Redesigning a nanobody against a RelE/ParE family toxin, one variant at a time

The target is a type II toxin-antitoxin system toxin of the RelE/ParE family, from the cyanobacterial group Synechococcales; such toxins are normally held in check by a partner antitoxin. The sequence may be one domain of the protein.

Target sequence: MTLPEVRFLPEALEELLETQRWYGMCEPALANDFAQTVASAVERIRHSPQSFPLIHGRIRRLVLSRFPYAIYFREQGAEILVIALHGRQDPRRWQRRS

The site combines helices with a strand edge. The helices offer a greasy surface (Leu13, Leu16, Leu17, Ala35, Val38, Ala39, Val42) fringed by polar and charged residues such as Gln20, Asn32, Gln36 and Arg46. Alongside run strand residues Val6, Arg7 and Phe8, with Glu5 and Leu9 in neighbouring loops.

The binder is a nanobody, numbered here sequentially along its chain.

Starting design: QVQLQESGGGLVQPGGSLRLSCAASGLIVFLATMSWYRQAPGKERELVATTRAGDGSTQYADSVKGRFTISRDNAKNTVSLQMNSLKPEDTAVYYCNLRFPTEDGSRDYWGQGTQVTVSS

Predicted starting complex, target first:
Amino acid sequence: MTLPEVRFLPEALEELLETQRWYGMCEPALANDFAQTVASAVERIRHSPQSFPLIHGRIRRLVLSRFPYAIYFREQGAEILVIALHGRQDPRRWQRRS
Amino acid sequence: QVQLQESGGGLVQPGGSLRLSCAASGLIVFLATMSWYRQAPGKERELVATTRAGDGSTQYADSVKGRFTISRDNAKNTVSLQMNSLKPEDTAVYYCNLRFPTEDGSRDYWGQGTQVTVSS
């Protein structure tokens, strides 16, 4: 079975890069930990996207281990679209992106 | 905020070898397609080799197949280009490119380039 390719909303990519940079300012090892955690999470999403709960409409959520952030995504044809990376925030901030 | 720095270029004799390296900060090696491009004087920039995000599959320009090998090291956030059996035609500035696929296309990041010169 061919695994789906992953695409990012531009805002989601910026959030990923900015968050990683923020952790790196605290300690370079945290930036690497965050990156590895996100990479593993994206692979879990690619392998079993439907195992993650729907939280609003077609948007699903993966809560990161060891970091106070979640990845928001939806299936889009044969691809996965990453909508946002947010901490536990008011859902209104990302719902307008769907 | 993403920065790429190439290294490893230089002057080499025909038949020689060089290894280019591209150091990248952050997530980029895991989630991005990384490529090497080159531009010779008076010519357009051309794709040399690519390694895709996800499955890590590779592609090469016909002119370099069998001579160049692209590889990535996710632990060090680097991508490398091993260049063997170099020819004068390989003389160019080599650029590292990082591409994140986005909904509206892609976000591309470029290095400043490293000069490779192959001559007697």

At the start, its CDR1 loop lies over the helices, while CDR3 runs beside the strand and bonds to it partly through backbone. All structures and binding outcomes here are computed, the latter from a model's view of the interface; nothing was measured. Each variant is compared with the current lead, the best design so far.

1. Problem: Phe100, in the binder's CDR3, rests against the target's Leu13. The F100V substitution swaps its aromatic ring for a small, branched greasy side chain. Does the binder become less sticky toward the target?
Solution: No, it is predicted to become stickier, and F100V becomes the current lead. Val100 touches both Phe8 and Leu13, and the binder's Asn77 gains a hydrogen bond to Asn32. A likely reason is that a smaller greasy residue suits this spot better than a bulky ring.

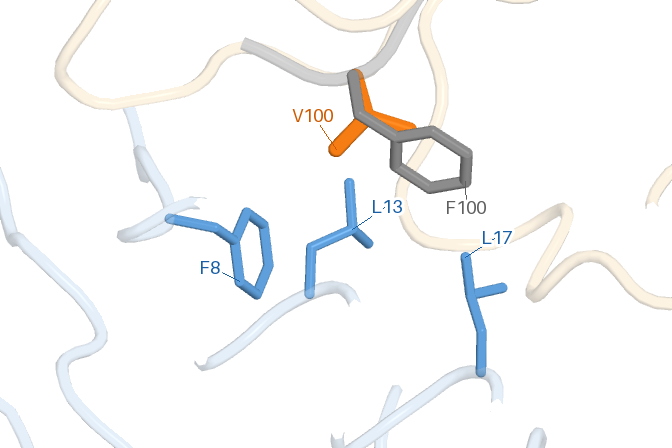
Close-up of F100V, with the old side chain in gray, the new one in orange and target residues Phe8, Leu13 and Leu17 in blue. Each close-up shows one of several predicted models, with close polar atoms joined by dashes; the description keeps to bonds found in a majority of the models.

2. Problem: Phe30, in CDR1, lies against the target's Ala35, Gln36 and Ala39. F30R replaces the ring with a long, positively charged chain. Quick sanity check: gain, loss or wash?
Solution: A predicted gain, and F30R is carried forward. Arg30 still covers Ala35 and Ala39, and the binder's Leu27 now reaches Leu17. Perhaps arginine's long carbon chain can cover the alanines while its charged end stays in more polar surroundings.

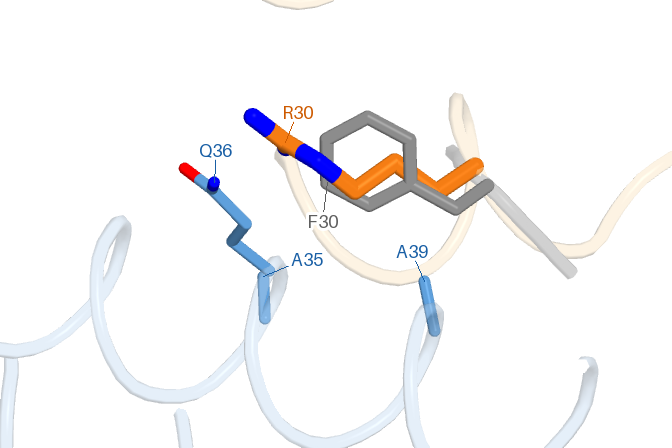
Close-up of F30R with target residues Ala35, Gln36 and Ala39.

3. Problem: Pro101, in CDR3, sits against the target's Arg7 and forms a backbone-to-backbone hydrogen bond with Phe8. P101F puts an aromatic ring there. Would dropping this variant from the panel mean missing a better binder?
Solution: No, it is predicted to bind about the same, so the current lead stays. Phe101 keeps both contacts, though the binder's Arg107 lets go of Pro10. The added ring seems to find little new to hold.

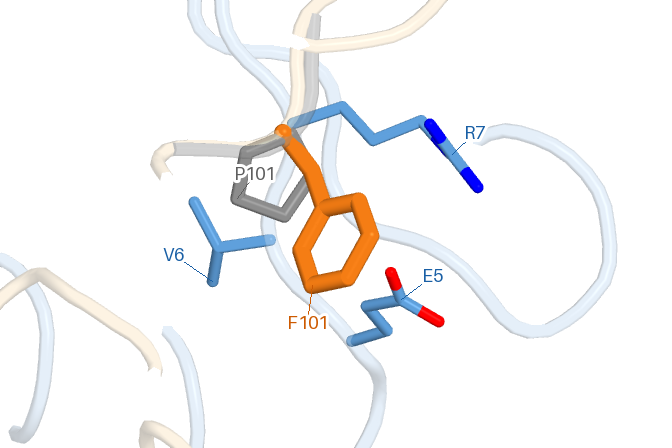
Close-up of P101F with target residues Glu5, Val6 and Arg7.

4. Problem: Leu27, in CDR1, nestles among the target's Leu16, Leu17, Ala35 and Val38, and its backbone hydrogen-bonds to Gln20. L27R places a positive charge in that greasy setting. Is the binder less sticky as a result?
Solution: Yes, far less sticky by prediction, and the current lead stays. The model cannot settle on how this variant would sit, so there are no new contacts to read. The probable problem is the cost of burying a charge among greasy side chains.

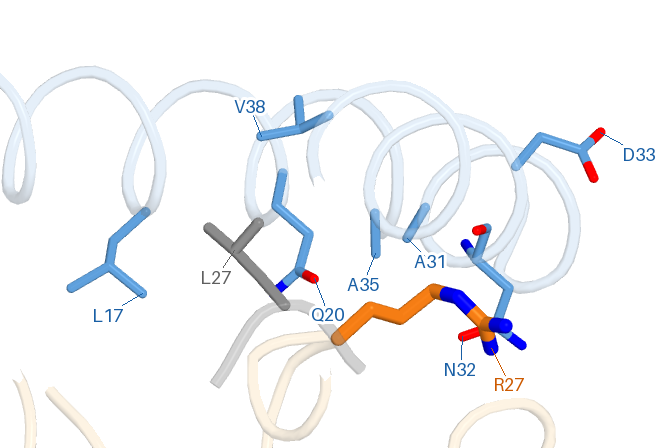
Close-up of L27R, laid onto the earlier design's pose, with target residues Leu17, Gln20, Ala31, Asn32, Asp33, Ala35 and Val38.

5. Problem: Three substitutions arrive together. L27Y alters the greasy CDR1 anchor just described, R30I removes the arginine lying over Ala35 and Ala39, and G105L adds a side chain to a CDR3 glycine whose backbone hydrogen-bonds to the target's Arg7. Gain, loss or wash?
Solution: A large predicted loss; the current lead stays. The model offers no dependable placement for any of the three new residues. Because they were changed together, the blame cannot be divided among them.

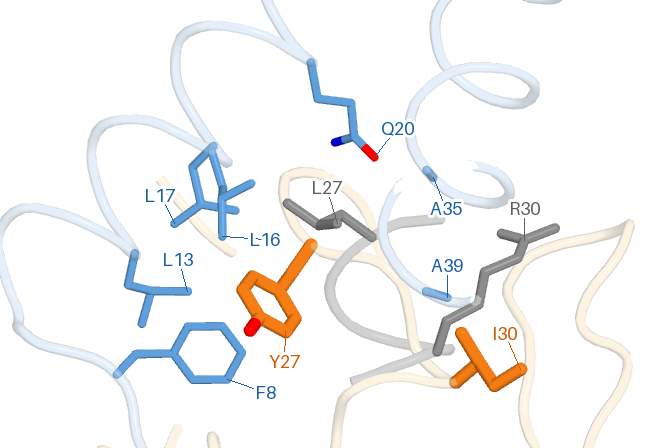
Close-up of L27Y and R30I, laid onto the earlier design's pose, with target residues Phe8, Leu13, Leu16, Leu17, Gln20, Ala35 and Ala39.

6. Problem: Val100, in CDR3, now touches the target's Phe8 and Leu13. V100K exchanges it for a longer, positively charged residue. I'm tempted to drop this variant; would that mean missing a better binder?
Solution: No, drop it; predicted binding falls steeply, and the current lead stays. The modelled complex is too uncertain to show where Lys100 goes. A charge facing Phe8 and Leu13 would probably give up greasy contact without a clear polar reward.

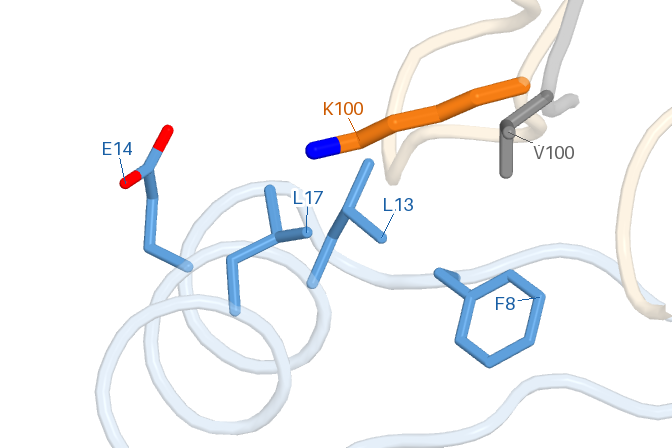
Close-up of V100K, laid onto the earlier design's pose, with target residues Phe8, Leu13, Glu14 and Leu17.

7. Problem: P101M, T102W and G105W enlarge three CDR3 positions at once. Pro101 lies against the target's Arg7 and shares a backbone bond with Phe8; Thr102 and Gly105 each hydrogen-bond to Arg7 through their backbones. Does the combination make the binder less sticky?
Solution: Yes, much less sticky, the model predicts, so the current lead stays. None of the three has a trustworthy position in the new complex. Added bulk along this stretch may disturb its backbone bonding, but the trial cannot say which substitution matters most.

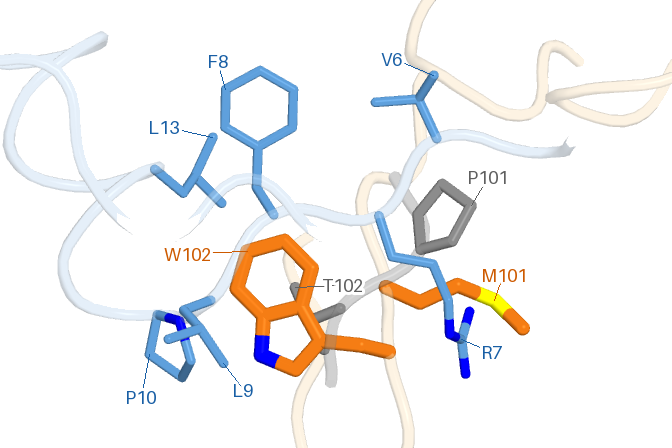
Close-up of T102W and P101M with target residues Val6, Arg7, Phe8, Leu9, Pro10 and Leu13.

8. Problem: Gly105 has no side chain and meets the target's Arg7 through a backbone hydrogen bond. G105F adds a large aromatic ring and changes nothing else. Gain, loss or wash?
Solution: A loss, and a large one by prediction; the current lead stays. Phe105 has no lasting contact with the target, and the bond to Arg7 is gone. The ring is probably too big for a place that suited a bare backbone.

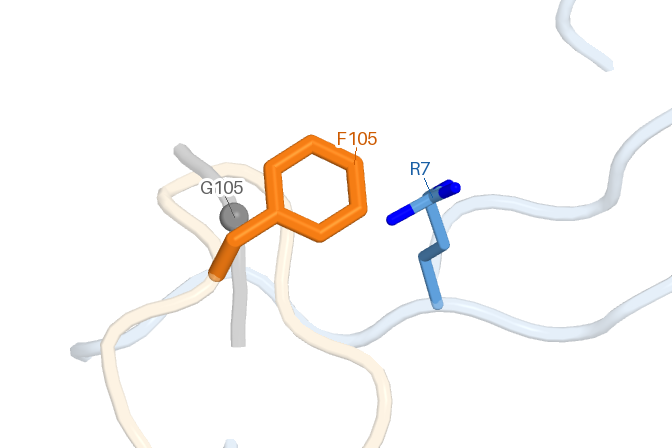
Close-up of G105F with target residue Arg7.

9. Problem: Asp55, in CDR2, has no steady contact with the target. D55Q trades its negative charge for a longer, neutral amide. Should this variant leave the panel, or would a better binder go with it?
Solution: It can go: predicted binding is about the same, and the current lead stays. Gln55 only grazes Leu3 and His47. Such slight contact at the rim plausibly adds little.

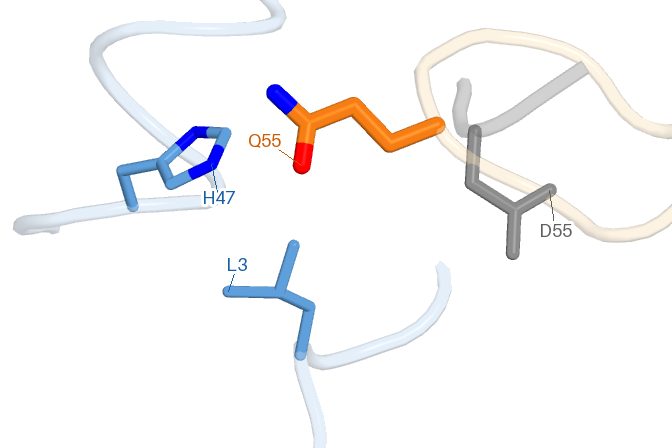
Close-up of D55Q with target residues Leu3 and His47.

10. Problem: P101L, R107L and Y109F change CDR3 together. Pro101 has its Arg7 and Phe8 contacts, Arg107 lies along the target's Pro10 and Leu13, and Tyr109 lightly brushes Leu13 and Leu17. Is the binder less sticky with all three?
Solution: Yes, it is predicted to be less sticky, and the current lead stays. Leu101 keeps the old contacts and adds Glu5, but Leu107 has only a faint touch on Leu13 and Phe109 loses its hold. The shorter residue 107 may cover less surface, though the effects cannot be separated.

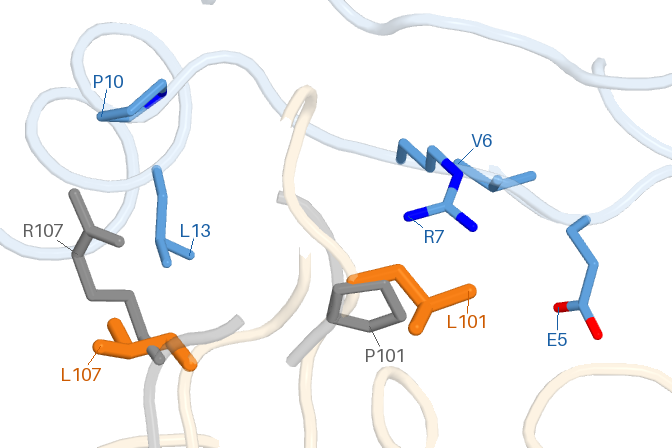
Close-up of P101L and R107L with target residues Glu5, Val6, Arg7, Pro10 and Leu13.

11. Problem: Gly105 is tested again, this time with G105E, which brings a negative charge towards the target's positively charged Arg7. Its backbone bond to Arg7 is what stands to change. Gain, loss or wash?
Solution: A large predicted loss, so the current lead stays. Glu105 makes only marginal contact with Arg7, the backbone bond disappears, and the binder's Arg107 leaves Pro10. Opposite charges do not rescue the position, perhaps because any sizeable side chain is awkward here.

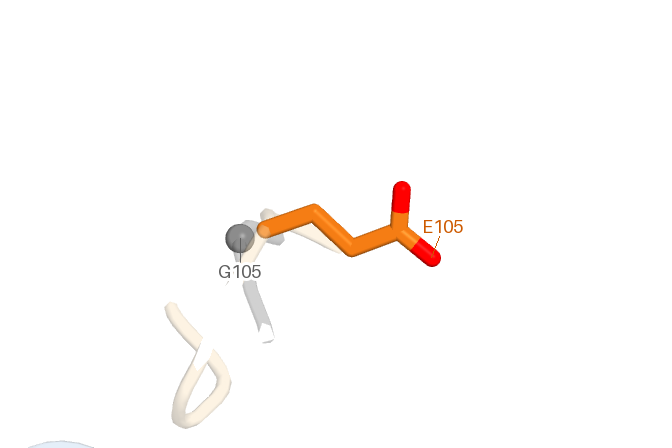
Close-up of G105E; no target residue is close enough to be drawn.

12. Problem: L31W, G54R and R107Y span three loops. Leu31 in CDR1 touches the target's Phe8, Gly54 in CDR2 skims Glu43 and Arg46, and Arg107 in CDR3 covers Pro10 and Leu13. Would leaving this variant out cost us a better binder?
Solution: No, leave it out; binding is predicted to be far worse, and the current lead stays. Trp31 moves from Phe8 to Ala39, and the binder's Arg30 loses Ala39. Arg54 forms a salt bridge with Glu5 but lies near the like-charged Arg46, while Tyr107 keeps its predecessor's contacts. The trial cannot isolate a culprit.

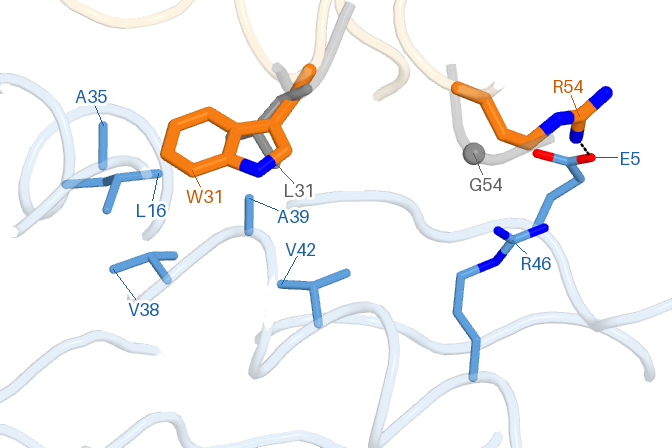
Close-up of L31W and G54R with target residues Glu5, Leu16, Ala35, Val38, Ala39, Val42 and Arg46.

13. Problem: L27R returns, now with P101G and G105S. The three replace the greasy CDR1 anchor, the proline beside the target's Arg7 and Phe8, and the glycine bonded to Arg7. Does the binder lose stickiness?
Solution: Yes, a great deal by prediction, and the current lead stays. All three new residues are left without a reliable position. L27R alone already fared this badly, so the result says little about P101G or G105S.

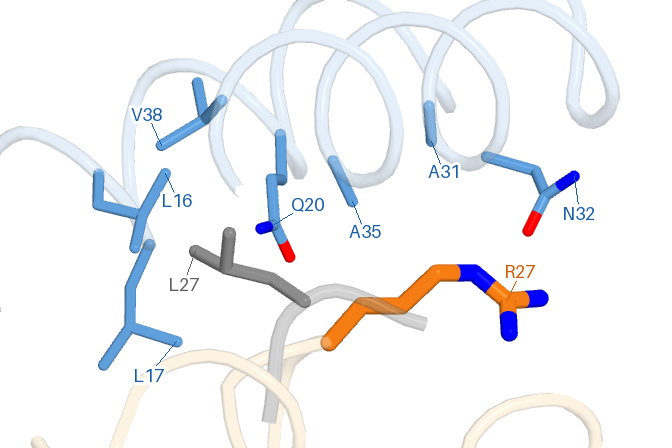
Close-up of L27R with target residues Leu16, Leu17, Gln20, Ala31, Asn32, Ala35 and Val38.

14. Problem: L27I keeps position 27 greasy and merely changes the side chain's shape. Leu27 touches the target's Leu16, Leu17, Ala35 and Val38, with a backbone bond to Gln20. Gain, loss or wash?
Solution: A wash, as far as the model can tell; the current lead stays. Ile27 keeps only the Leu17 contact, a reduction that the unchanged outcome does not reflect. Staying greasy may matter more here than exact shape.

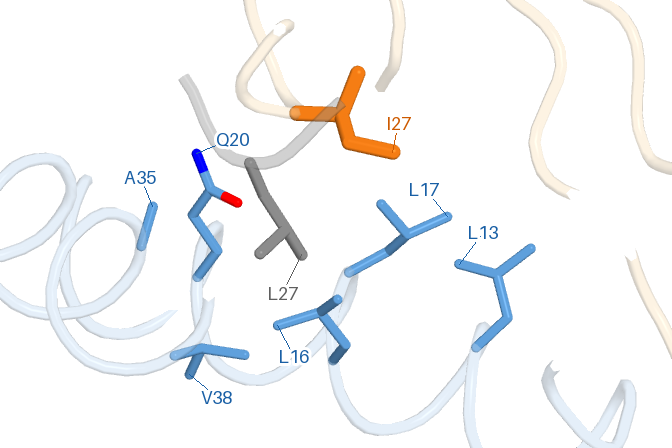
Close-up of L27I with target residues Leu13, Leu16, Leu17, Gln20, Ala35 and Val38.

15. Problem: Asp104, in CDR3, only skirts the target's Pro10. D104N removes its negative charge at nearly the same size. If this variant is dropped, is a better binder lost?
Solution: No, predicted binding is about the same, and the current lead stays. Asn104 has no steady contact, while the binder's Arg107 trades Pro10 for a salt bridge with Glu14. Those changes may roughly cancel.

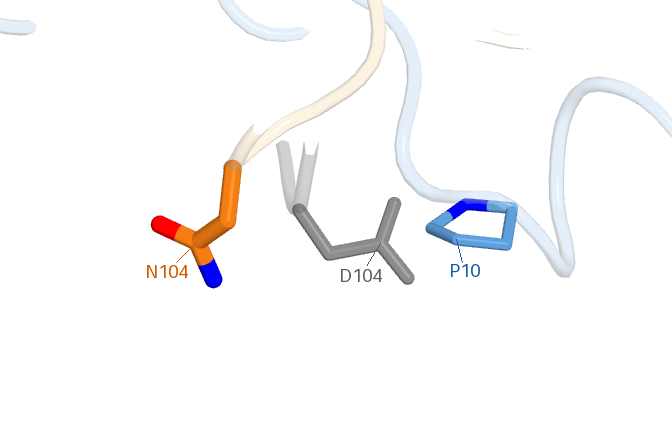
Close-up of D104N with target residue Pro10.

16. Problem: Thr102, in CDR3, hydrogen-bonds to the target's Arg7 through its backbone. T102K installs a longer, positively charged side chain. Does that leave the binder less sticky?
Solution: Yes, far less sticky in the prediction; the current lead stays. The model gives no firm position for Lys102. A second positive charge near Arg7 may be unwelcome.

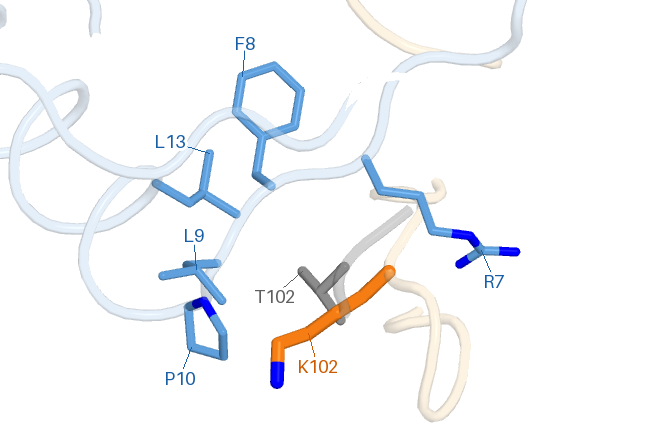
Close-up of T102K, laid onto the earlier design's pose, with target residues Arg7, Phe8, Leu9, Pro10 and Leu13.

17. Problem: V29L, A53W and P101K come as a set. Val29 in CDR1 and Ala53 in CDR2 have no steady target contact, while Pro101 holds its place by Arg7 and Phe8. Gain, loss or wash?
Solution: A predicted gain, and all three are carried forward. Trp53 covers the target's Val6, Val42 and Arg46. Lys101 keeps the old contacts and adds a salt bridge with Glu5, despite the nearby like charge of Arg7. Leu29 still touches nothing steadily. New greasy cover and a charge pair probably help, but their shares are unknown.

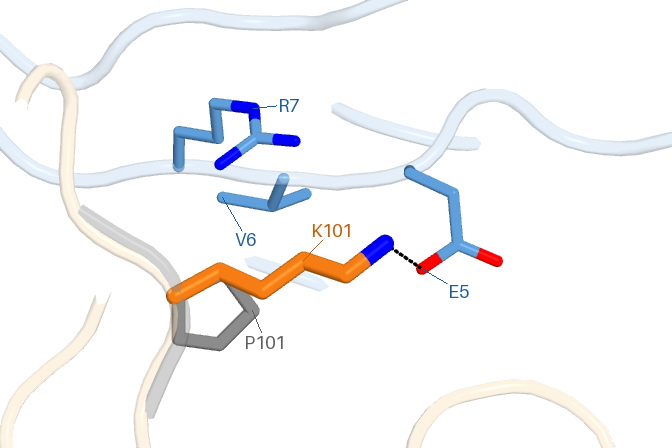
Close-up of P101K with target residues Glu5, Val6 and Arg7.

18. Problem: Leu31, in CDR1, rests on the target's Phe8. L31I keeps it greasy but moves the branch point. Would dropping this variant mean missing a better binder?
Solution: No, drop it; binding is predicted to decline, and the current lead stays. Ile31 still meets Phe8, so the listed contacts do not explain the drop. Side-chain shape may matter here.

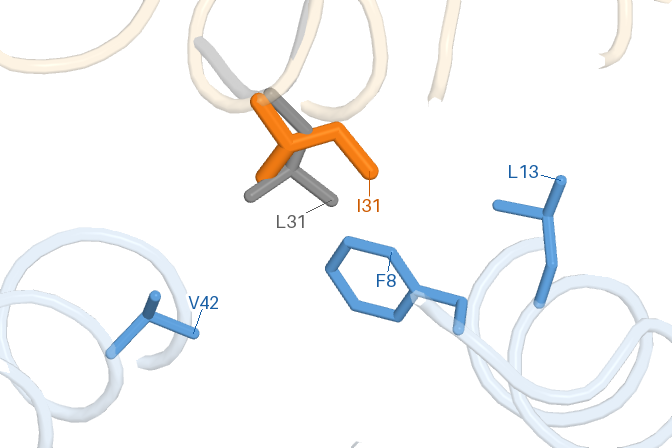
Close-up of L31I with target residues Phe8, Leu13 and Val42.

The best design overall is therefore the variant 17 lead, carrying V29L, F30R, A53W, F100V and P101K. It is predicted to bind far better than the starting design.

Final design: QVQLQESGGGLVQPGGSLRLSCAASGLILRLATMSWYRQAPGKERELVATTRWGDGSTQYADSVKGRFTISRDNAKNTVSLQMNSLKPEDTAVYYCNLRVKTEDGSRDYWGQGTQVTVSS

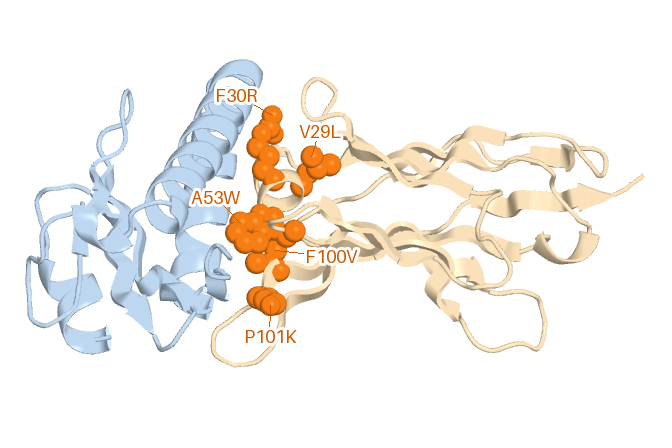
The whole final complex, with the target in pale blue, the binder in pale orange and the side chains that differ from the start as orange spheres.

What this target wants from a binder

The predictions favor a greasy CDR1 anchor at position 27, set among Leu16, Leu17, Ala35 and Val38. Leucine and isoleucine fare alike there, while arginine is heavily penalised. Position 31 favors leucine against Phe8; isoleucine does worse, and tryptophan was tried only in a losing combination. At position 30, arginine beats phenylalanine over the alanines.

In CDR3, position 100 favors a compact greasy residue facing Phe8 and Leu13, with valine ahead of phenylalanine and lysine far behind. Position 101 is more forgiving: phenylalanine changes little, and lysine can pair with Glu5, though its gain came alongside Trp53, which covers Val6 and Val42. Threonine at 102 and glycine at 105 are best left alone, since their backbones bond to Arg7. Every replacement at either position accompanied a large predicted loss, and T102K, G105F and G105E did so on their own. Arginine at 107 is worth keeping for Pro10 and Leu13, although its replacements were tested only in combinations.

Above all, the predictions advise against placing charge in the greasy pockets or bulk where the CDR3 backbone meets the strand.